# Replacing loop residues in a nanobody against a ribonuclease P protein

The target is the ribonuclease P protein component from Chloroflexota, shown here as a sequence that may be a single domain of it.

Target sequence: MRRAQRLRHRQEFAAVYRRGRPYRSDLLALRALRTGHEPSRFGFAVRQALGNAVVRNRVKRRLREAVRSLPVAAGWDLVLNARAGAVEAEYHQLRAEVSKLMARAGVLEDGKGTAG

Starting binder, a nanobody, numbered like the target straight along its chain: QVQLQESGGGLVQAGGSLRLSCAASERTDSLFFMGWFRQGPGKEREFAAAILWDVDYTYYADSVKGRFTISRDNDKNTVYLQMNSLKPDDTAVYYCAASSGHGVREVRGREAYDYWGQGTQVTVSS

Predicted complex (target, then binder):
Amino acid sequence: MRRAQRLRHRQEFAAVYRRGRPYRSDLLALRALRTGHEPSRFGFAVRQALGNAVVRNRVKRRLREAVRSLPVAAGWDLVLNARAGAVEAEYHQLRAEVSKLMARAGVLEDGKGTAG
Amino acid sequence: QVQLQESGGGLVQAGGSLRLSCAASERTDSLFFMGWFRQGPGKEREFAAAILWDVDYTYYADSVKGRFTISRDNDKNTVYLQMNSLKPDDTAVYYCAASSGHGVREVRGREAYDYWGQGTQVTVSS
């Protein structure tokens, strides 16, 4: 994931937490804020209570990989929070929940309303 | 390593229907989306339809919207292309394709797809 596609500063995360719309699943929570900025930017959060730095960084890497392969539209600031179950989840479970949260939030490239 | 096997091609009269199938050789845990491309006589391979594997998001080329429907059966590792109201211009070799999602987000572009089937011929007679 390119550096320009990352939320890096506390103020950027705080804006998403304050103004972003929340979405939840069993393993993850998503906050989605429409910004108009290009490219869309991503933040990943894993609380210290969920594990040491090695464990937390592993979860973050797996979430980044899942997001990297999705057709996310431009113009969003997005934060994914890991819930407790995410530490022990299989990668395909995390990926499926990322996909479903992004779809519910309407942040994937427009395929909606297409007659099948 | 994923291998794709298309089936269901053939000869059909204009206005008719065909259903294409594409079976993946392995579990699709590594796949993010699958799709169909087609190549008519003397033309470049073009996007027809795609579906995300984990959600029911579908994408269609304008030339097939309303006539073609892509669907999936995750238990069988299979995607389908239902083609209705077929026209002679739909005559092409249809290729199944799959993506593991490495770095390319445009589902309509050939560059997004890592695995390709051998193709199945669809011929629509007038």

The structures and the verdicts on binding in this document are all computed; none rests on a measured affinity.

**Round 1.** Ser30Lys and Ser100Leu, made together on the starting binder, are expected to lower its affinity for the target. Residue 30 lies in the first binding loop (CDR1) and residue 100 in the third (CDR3). One replacement adds a long, positively charged side chain, and the other exchanges a small polar side chain for a larger greasy one. The models settle on no reliable arrangement of binder and target, either before or after the change, so no contact can be held responsible. Nor can the loss be assigned to one replacement. The starting binder remains the best design so far.

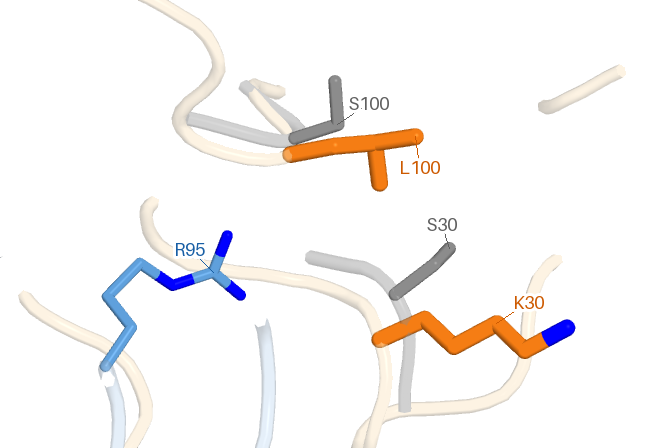
Ser30Lys and Ser100Leu near target Arg95, with old side chains in gray, new ones in orange and the target in blue; the old binder is laid onto the new pose. Only one of the repeated predictions is pictured each time, with dashes for its possible hydrogen bonds; the description keeps to bonds found in a majority of the models.

**Round 2.** After Asp54Gly and Arg105Gln, again made on the starting binder, the predicted result is a loss in affinity relative to the best design so far. Asp54 sits in the second binding loop (CDR2), where glycine removes both the side chain and its negative charge. Arg105 sits in CDR3, where glutamine keeps a polar side chain but gives up the positive charge. The modelled position of the binder is again too uncertain to say what either residue touches. The pair alone does not show which replacement matters, and the starting binder is kept.

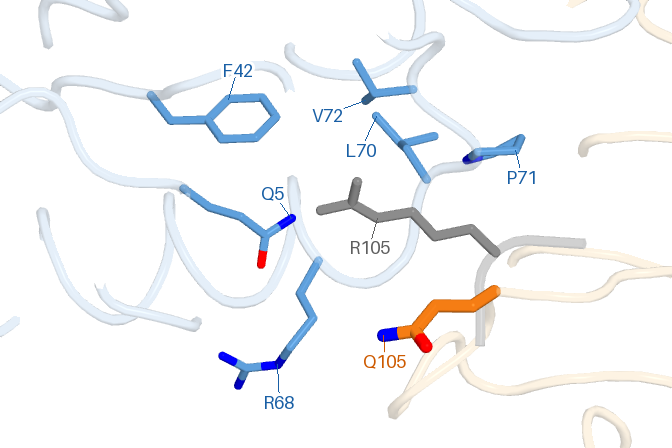
Arg105Gln in CDR3, drawn with target residues Gln5, Phe42, Arg68, Leu70, Pro71 and Val72.

**Round 3.** With Arg105Gln as the only replacement in the starting binder, the nanobody appears, by prediction, to bind the target less tightly. This round isolates one half of the previous pair: exchanging the arginine is enough by itself to bring a predicted loss, whatever Asp54Gly adds. Glutamine is shorter than arginine and carries no charge, so it probably cannot do everything arginine does here. That remains an inference, because neither version has a dependable modelled pose. The starting binder still stands.

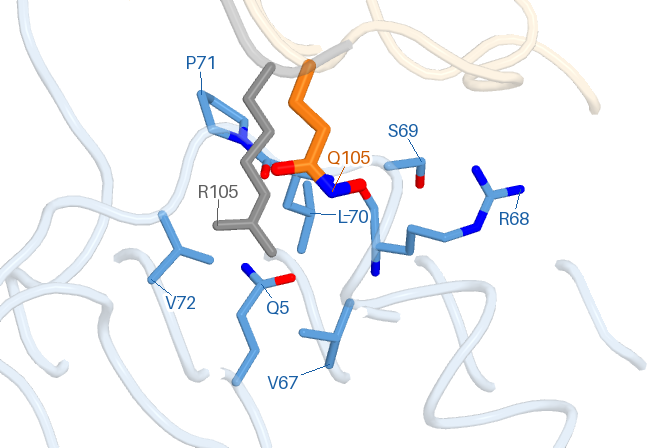
Arg105Gln alone, drawn with target residues Gln5, Val67, Arg68, Ser69, Leu70, Pro71 and Val72.

**Round 4.** Once Leu31Glu and Phe33Asn are considered in the starting binder, binding to the target is expected to decrease relative to the best design so far. Both positions are in CDR1, and both replacements make the loop more polar: a greasy leucine becomes a negatively charged glutamate, and an aromatic phenylalanine becomes a small amide. Losing two greasy side chains at once may be costly, but the models give no trustworthy contacts for either residue, old or new. The two effects cannot be separated. The starting binder is retained.

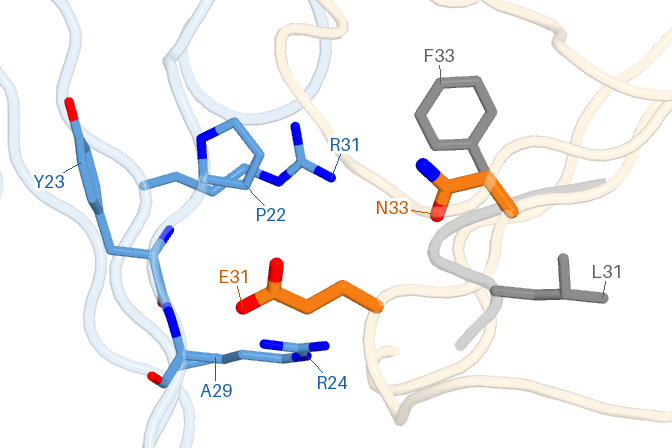
Leu31Glu and Phe33Asn, drawn with target residues Pro22, Tyr23, Arg24, Ala29 and Arg31; the old binder is laid onto the new pose.

**Round 5.** Introducing Ser30Lys, Asp56Gly and Glu111Ser into the starting binder is predicted to increase its affinity for the target. Residue 30 is in CDR1, residue 56 in CDR2 and residue 111 in CDR3. A well-defined modelled pose now appears. In it, Lys30 lies against the target's His92, while its backbone forms a hydrogen bond with Arg95. Gly56 and Ser111 make no lasting contact. The latter two replacements each remove a negative charge, but the contacts do not show whether that helps. Ser30Lys also took part in the losing pair of the first round, so its benefit cannot be taken as independent of its partners. All three replacements are carried forward in the new best design.

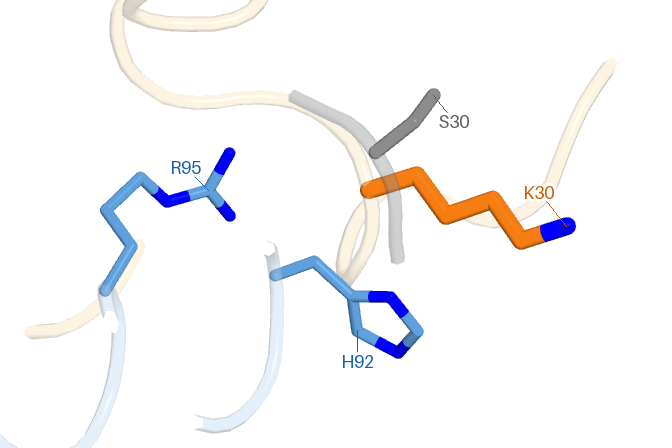
Ser30Lys in CDR1 beside target residues His92 and Arg95, with the old binder laid onto the new pose.

**Round 6.** Upon Tyr59Met and Ser100Ala, made on the design from round 5, the complex with the target is predicted to form far less readily. In the best design so far, Tyr59 of CDR2 rests against the target's Pro71, Asp110 and Gly111, and its side chain hydrogen-bonds to the backbone of Glu109. Ser100 of CDR3 uses its backbone to hydrogen-bond with Arg95. With both replaced, the models lose a reliable pose. Methionine can still offer a greasy surface but lacks tyrosine's hydroxyl and its ring, which is a likely part of the loss. The pair does not prove it, and the round 5 design stays in place.

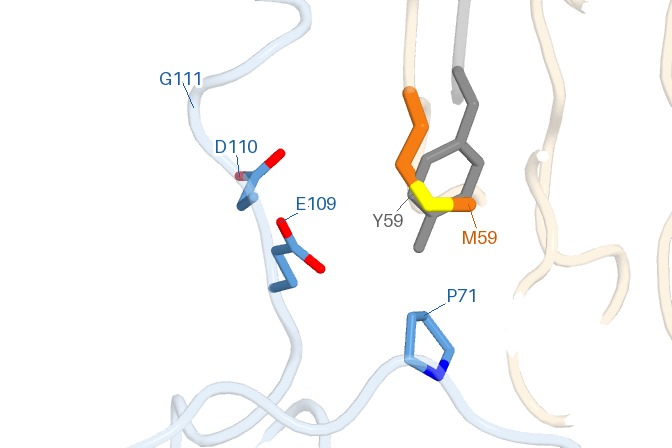
Tyr59Met in CDR2, drawn with target residues Pro71, Glu109, Asp110 and Gly111.

**Round 7.** Tyr57Asp, Gly103Tyr and Arg108Phe in the round 5 binder are expected to lower affinity for the target by a large margin. Before the change, Tyr57 of CDR2 packs against the target's Ala103, Leu108 and Asp110. In CDR3, the backbone of Gly103 hydrogen-bonds to Glu65, while Arg108 has no stable contact. Afterwards no dependable pose remains. Aspartate at 57 would place a negative charge where an aromatic ring had lain close to the target's own Asp110, a plausible source of trouble. Yet a bulky ring also arrives at 103 and a charge disappears at 108, so the blame cannot be divided. The best design does not change.

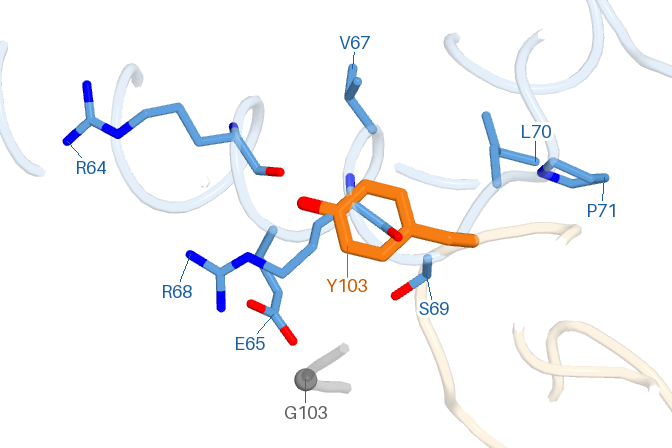
Gly103Tyr in CDR3, laid onto the earlier design's pose, with target residues Arg64, Glu65, Val67, Arg68, Ser69, Leu70 and Pro71.

**Round 8.** After Gly103Asn, a single replacement in the round 5 binder, the prediction is a large gain in affinity over the best design so far. Glycine at this CDR3 position has only its backbone hydrogen bond to the target's Glu65. Asparagine's side chain instead hydrogen-bonds to the backbone of Arg68 and packs against Ser69. Nearby, Val104 gains a backbone-to-backbone hydrogen bond with Ser69, and both Val104 and Arg105 come to rest on Pro71. There is a price: the backbones of Asp29 and Leu31 lose their hydrogen bonds to Arg95, and Leu52 leaves Leu70. A small polar side chain probably suits this stretch of exposed target backbone. Asn103 is carried forward.

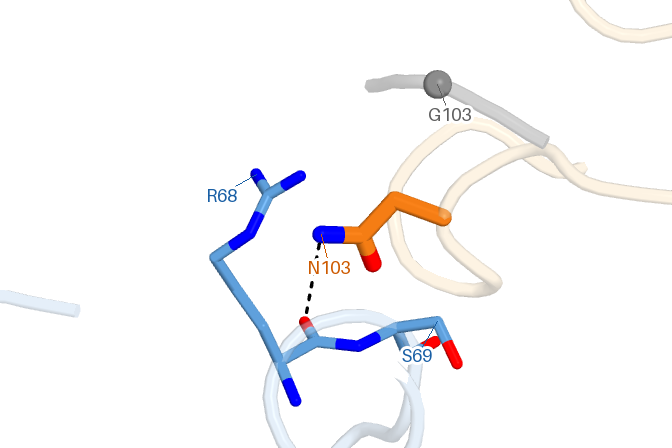
Gly103Asn in CDR3 beside target residues Arg68 and Ser69, with the old binder laid onto the new pose.

**Round 9.** With Phe32Leu and Ser100Ala added to the round 8 design, the binder appears, by prediction, to bind the target about as tightly as before. Phe32 of CDR1 packs on the target's Ser69, Leu70 and Arg95, whereas Leu32 keeps only the contact with Arg95. At position 100 the hydrogen bond to Arg95 comes from the binder's backbone, and it survives the change to alanine. That fits a serine whose side chain contributes little. The narrower contact of Leu32 brings no clear predicted penalty in this pair, though an offsetting effect cannot be excluded. The best design is left as it was.

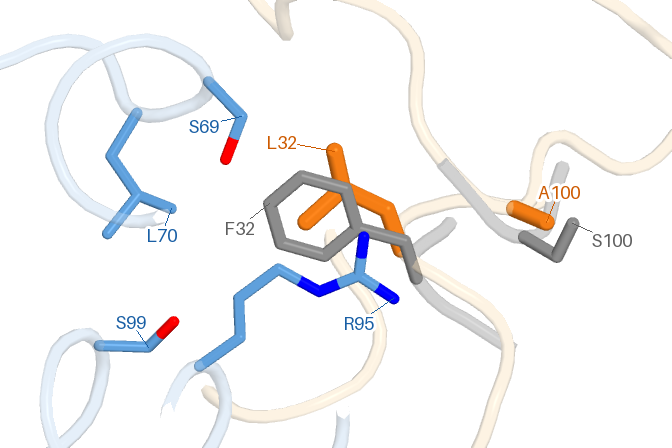
Phe32Leu and Ser100Ala, drawn with target residues Ser69, Leu70, Arg95 and Ser99.

**Round 10.** Once Tyr59Phe, Gly101Asn and Arg105Ala are considered in the round 8 binder, binding to the target is expected to decrease greatly relative to the best design so far. Tyr59 in CDR2 packs on the target's Gly111, Gly101 in CDR3 only grazes Arg95, and Arg105, also in CDR3, packs on Pro71. None of these contacts can be followed into the variant, which has no reliable pose. Alanine removes nearly all of arginine's side chain along with its charge, a plausible contributor given the loss already predicted for glutamine alone at 105. Phenylalanine differs from tyrosine only by the missing hydroxyl, but its share is unknown. The round 8 design is kept.

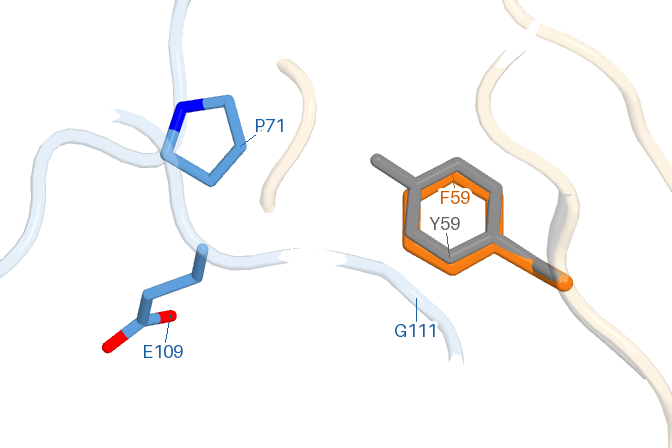
Tyr59Phe in CDR2, laid onto the earlier design's pose, with target residues Pro71, Glu109 and Gly111.

**Round 11.** Introducing Thr28Val and Tyr57Met into the round 8 binder is predicted to increase its affinity for the target. Residue 28, in CDR1, has no stable contact with the target before or after. In CDR2, Tyr57 packs on Ala103, Leu108, Glu109 and Asp110, while Met57 keeps only Leu108 and Asp110. The contacts therefore shrink while the predicted binding improves, and they do not explain the gain. Methionine does at least preserve an uncharged, greasy surface against Leu108. Both replacements go forward together, with the credit undivided.

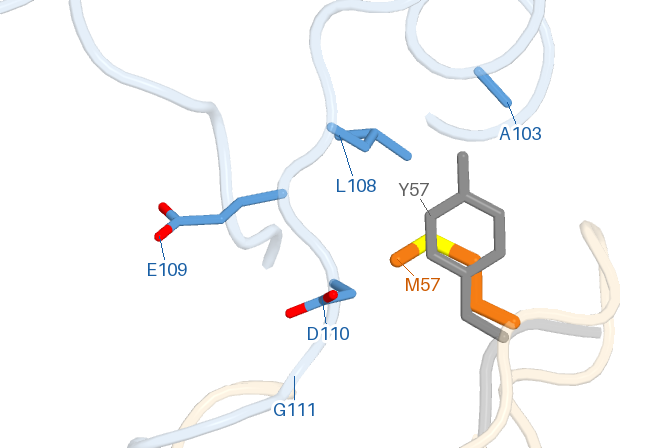
Tyr57Met in CDR2, drawn with target residues Ala103, Leu108, Glu109, Asp110 and Gly111.

**Round 12.** Upon Val104Ile and Arg105Met, neighbouring replacements in CDR3 of the round 11 design, the complex with the target is predicted to form less readily. Ile104 keeps the backbone-to-backbone hydrogen bond with the target's Ser69 and touches Leu70 as well as Pro71. Position 105 changes more. Arg105 hydrogen-bonds through its side chain to the backbones of Arg68 and Leu70, packs on Pro71, and shares a backbone-to-backbone hydrogen bond with Gly116. Met105 retains none of these and packs on Leu70 instead. Methionine's side chain cannot replace arginine's polar contacts, which probably accounts for much of the loss. The round 11 design remains the best.

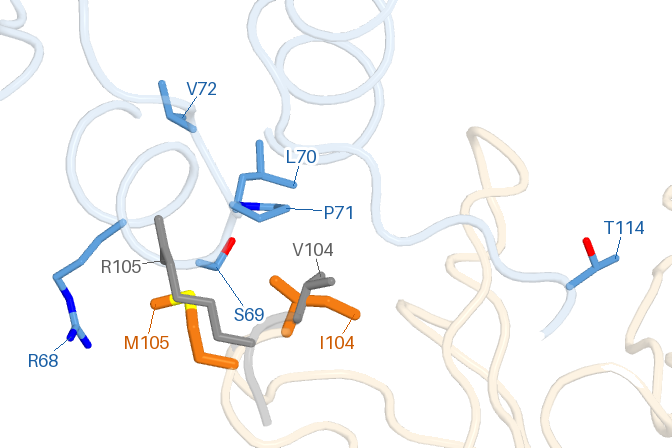
Val104Ile and Arg105Met in CDR3, drawn with target residues Arg68, Ser69, Leu70, Pro71, Val72 and Thr114.

**Round 13.** Lys30Thr and Val107Asn in the round 11 binder are expected to lower affinity for the target by a large margin. Lys30 of CDR1 packs on His92, whereas the shorter Thr30 makes only fleeting contact with His92 and Arg95. Residue 107 in CDR3 has no stable contact in either version. The disturbance spreads: Asn103 loses its hydrogen bond to the backbone of Arg68 and its packing on Ser69, and Val104 loses its backbone bond to Ser69. New packing by Phe33 and Tyr59 on Pro71, and by Leu52 on Leu70, does not make up for this in the prediction. The shortened side chain at 30 is a reasonable suspect, but the pair leaves it unproven. The best design is unchanged.

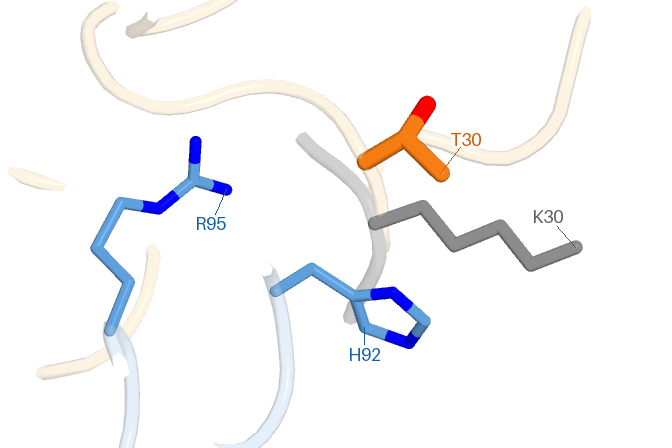
Lys30Thr in CDR1 beside target residues His92 and Arg95.

**Round 14.** After Leu31Ile, a single replacement in the round 11 binder, the prediction is near parity in affinity with the best design so far. Leu31, in CDR1, only brushes the target's Arg95, and Ile31 has no lasting contact at all. The two side chains are alike in size and greasiness, so a small effect is unsurprising. Elsewhere, the binder's Arg27 gains a salt bridge with the target's Glu90, while Asp29 packs on His92 but brings its negative charge close to that same glutamate. These shifts yield no clear net benefit. The round 11 design is retained.

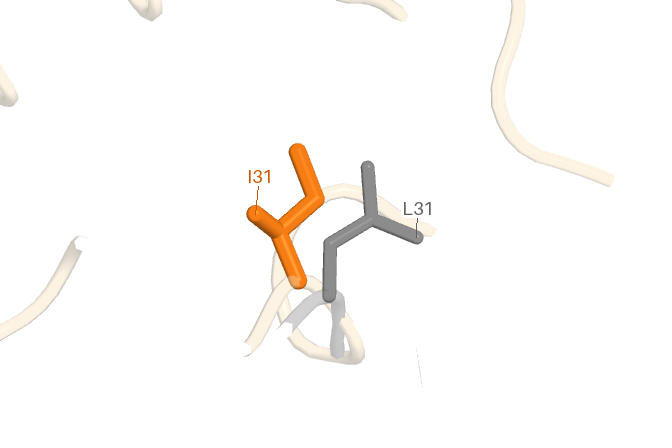
Leu31Ile in CDR1, with no target residue close enough to be drawn.

**Round 15.** With Phe32Tyr, Asp54Ser and Val55Pro in the round 11 binder, the nanobody appears, by prediction, to bind the target far less tightly. Phe32 of CDR1 packs on Ser69, Leu70 and Arg95. In CDR2, Asp54 packs on Ala96, and Val55 packs on Ser99, Lys100 and Ala103. The variant has no dependable pose in which to trace these contacts. Proline restricts the backbone in a way valine does not, so it may disturb the loop, but the other two replacements could also contribute. The round 11 design keeps its place.

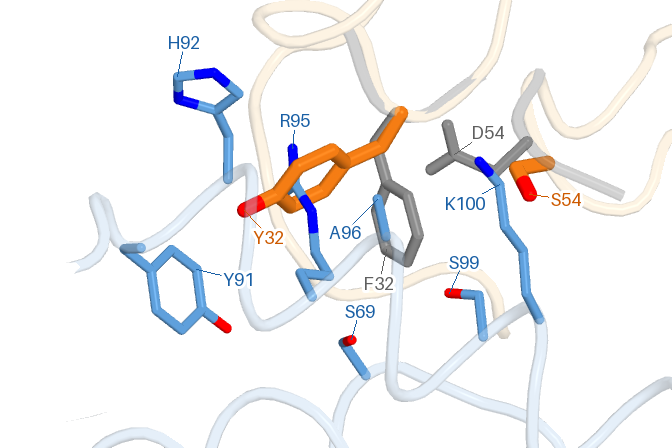
Phe32Tyr and Asp54Ser, laid onto the earlier design's pose, with target residues Ser69, Tyr91, His92, Arg95, Ala96, Ser99 and Lys100.

The best design overall is therefore the one from round 11. It carries Thr28Val, Ser30Lys, Asp56Gly, Tyr57Met, Gly103Asn and Glu111Ser, and is predicted to bind far better than the starting binder.

Final binder: QVQLQESGGGLVQAGGSLRLSCAASERVDKLFFMGWFRQGPGKEREFAAAILWDVGMTYYADSVKGRFTISRDNDKNTVYLQMNSLKPDDTAVYYCAASSGHNVREVRGRSAYDYWGQGTQVTVSS

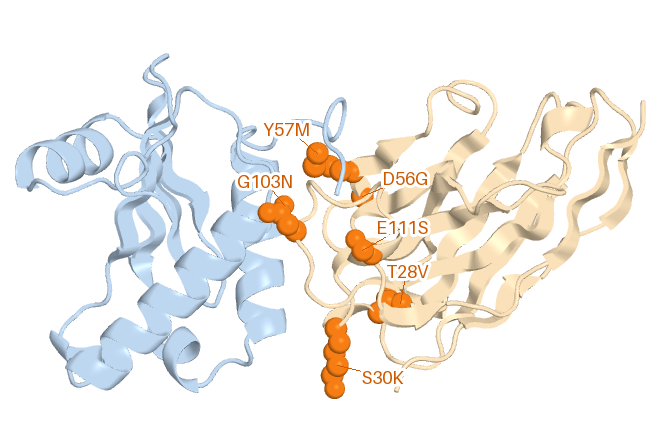
The whole final complex, with the target in pale blue, the binder in pale orange and the side chains that differ from the start as orange spheres.

## What this target wants from a binder

The predictions favor a CDR3 that meets the target's stretch from Arg68 to Pro71 with polar side chains and backbone hydrogen bonds. Position 103 gives the clearest lesson: asparagine, tested alone, far outranks glycine, while tyrosine appears only in a losing group. Position 105 favors arginine. Glutamine loses on its own, and alanine and methionine both occur in losing combinations. Val104 supplies a backbone bond to Ser69 and packs on Pro71; isoleucine preserves both, so nothing shows it to be harmful in itself. At 100 the backbone does the work, and alanine is tolerated in one pair, though it also appears in a losing one.

CDR2 covers the target's helix around Ala96 to Ala103 and the loop from Leu108 to Gly111. Position 57 seems to want an uncharged side chain with a greasy surface: methionine belongs to a winning pair and aspartate to a losing group. Tyrosine is the safer choice at 59, since methionine and phenylalanine both come with large predicted losses, though never alone. Asp54 and Val55 are best left in place, with particular caution about proline at 55.

In CDR1, lysine at 30 can lie along His92, and the final design keeps it, but its value seems to depend on its surroundings. Position 32 favors a greasy side chain, with leucine tolerated beside Ser100Ala. Position 31 accepts leucine or isoleucine, while glutamate there has been tried only in a losing pair.

The main things to avoid are trimming or neutralizing Arg105, placing a negative charge at 57, and disturbing several contact residues at once. Only the replacements tested singly, at 31, 103 and 105, speak for themselves; the rest of this advice is provisional.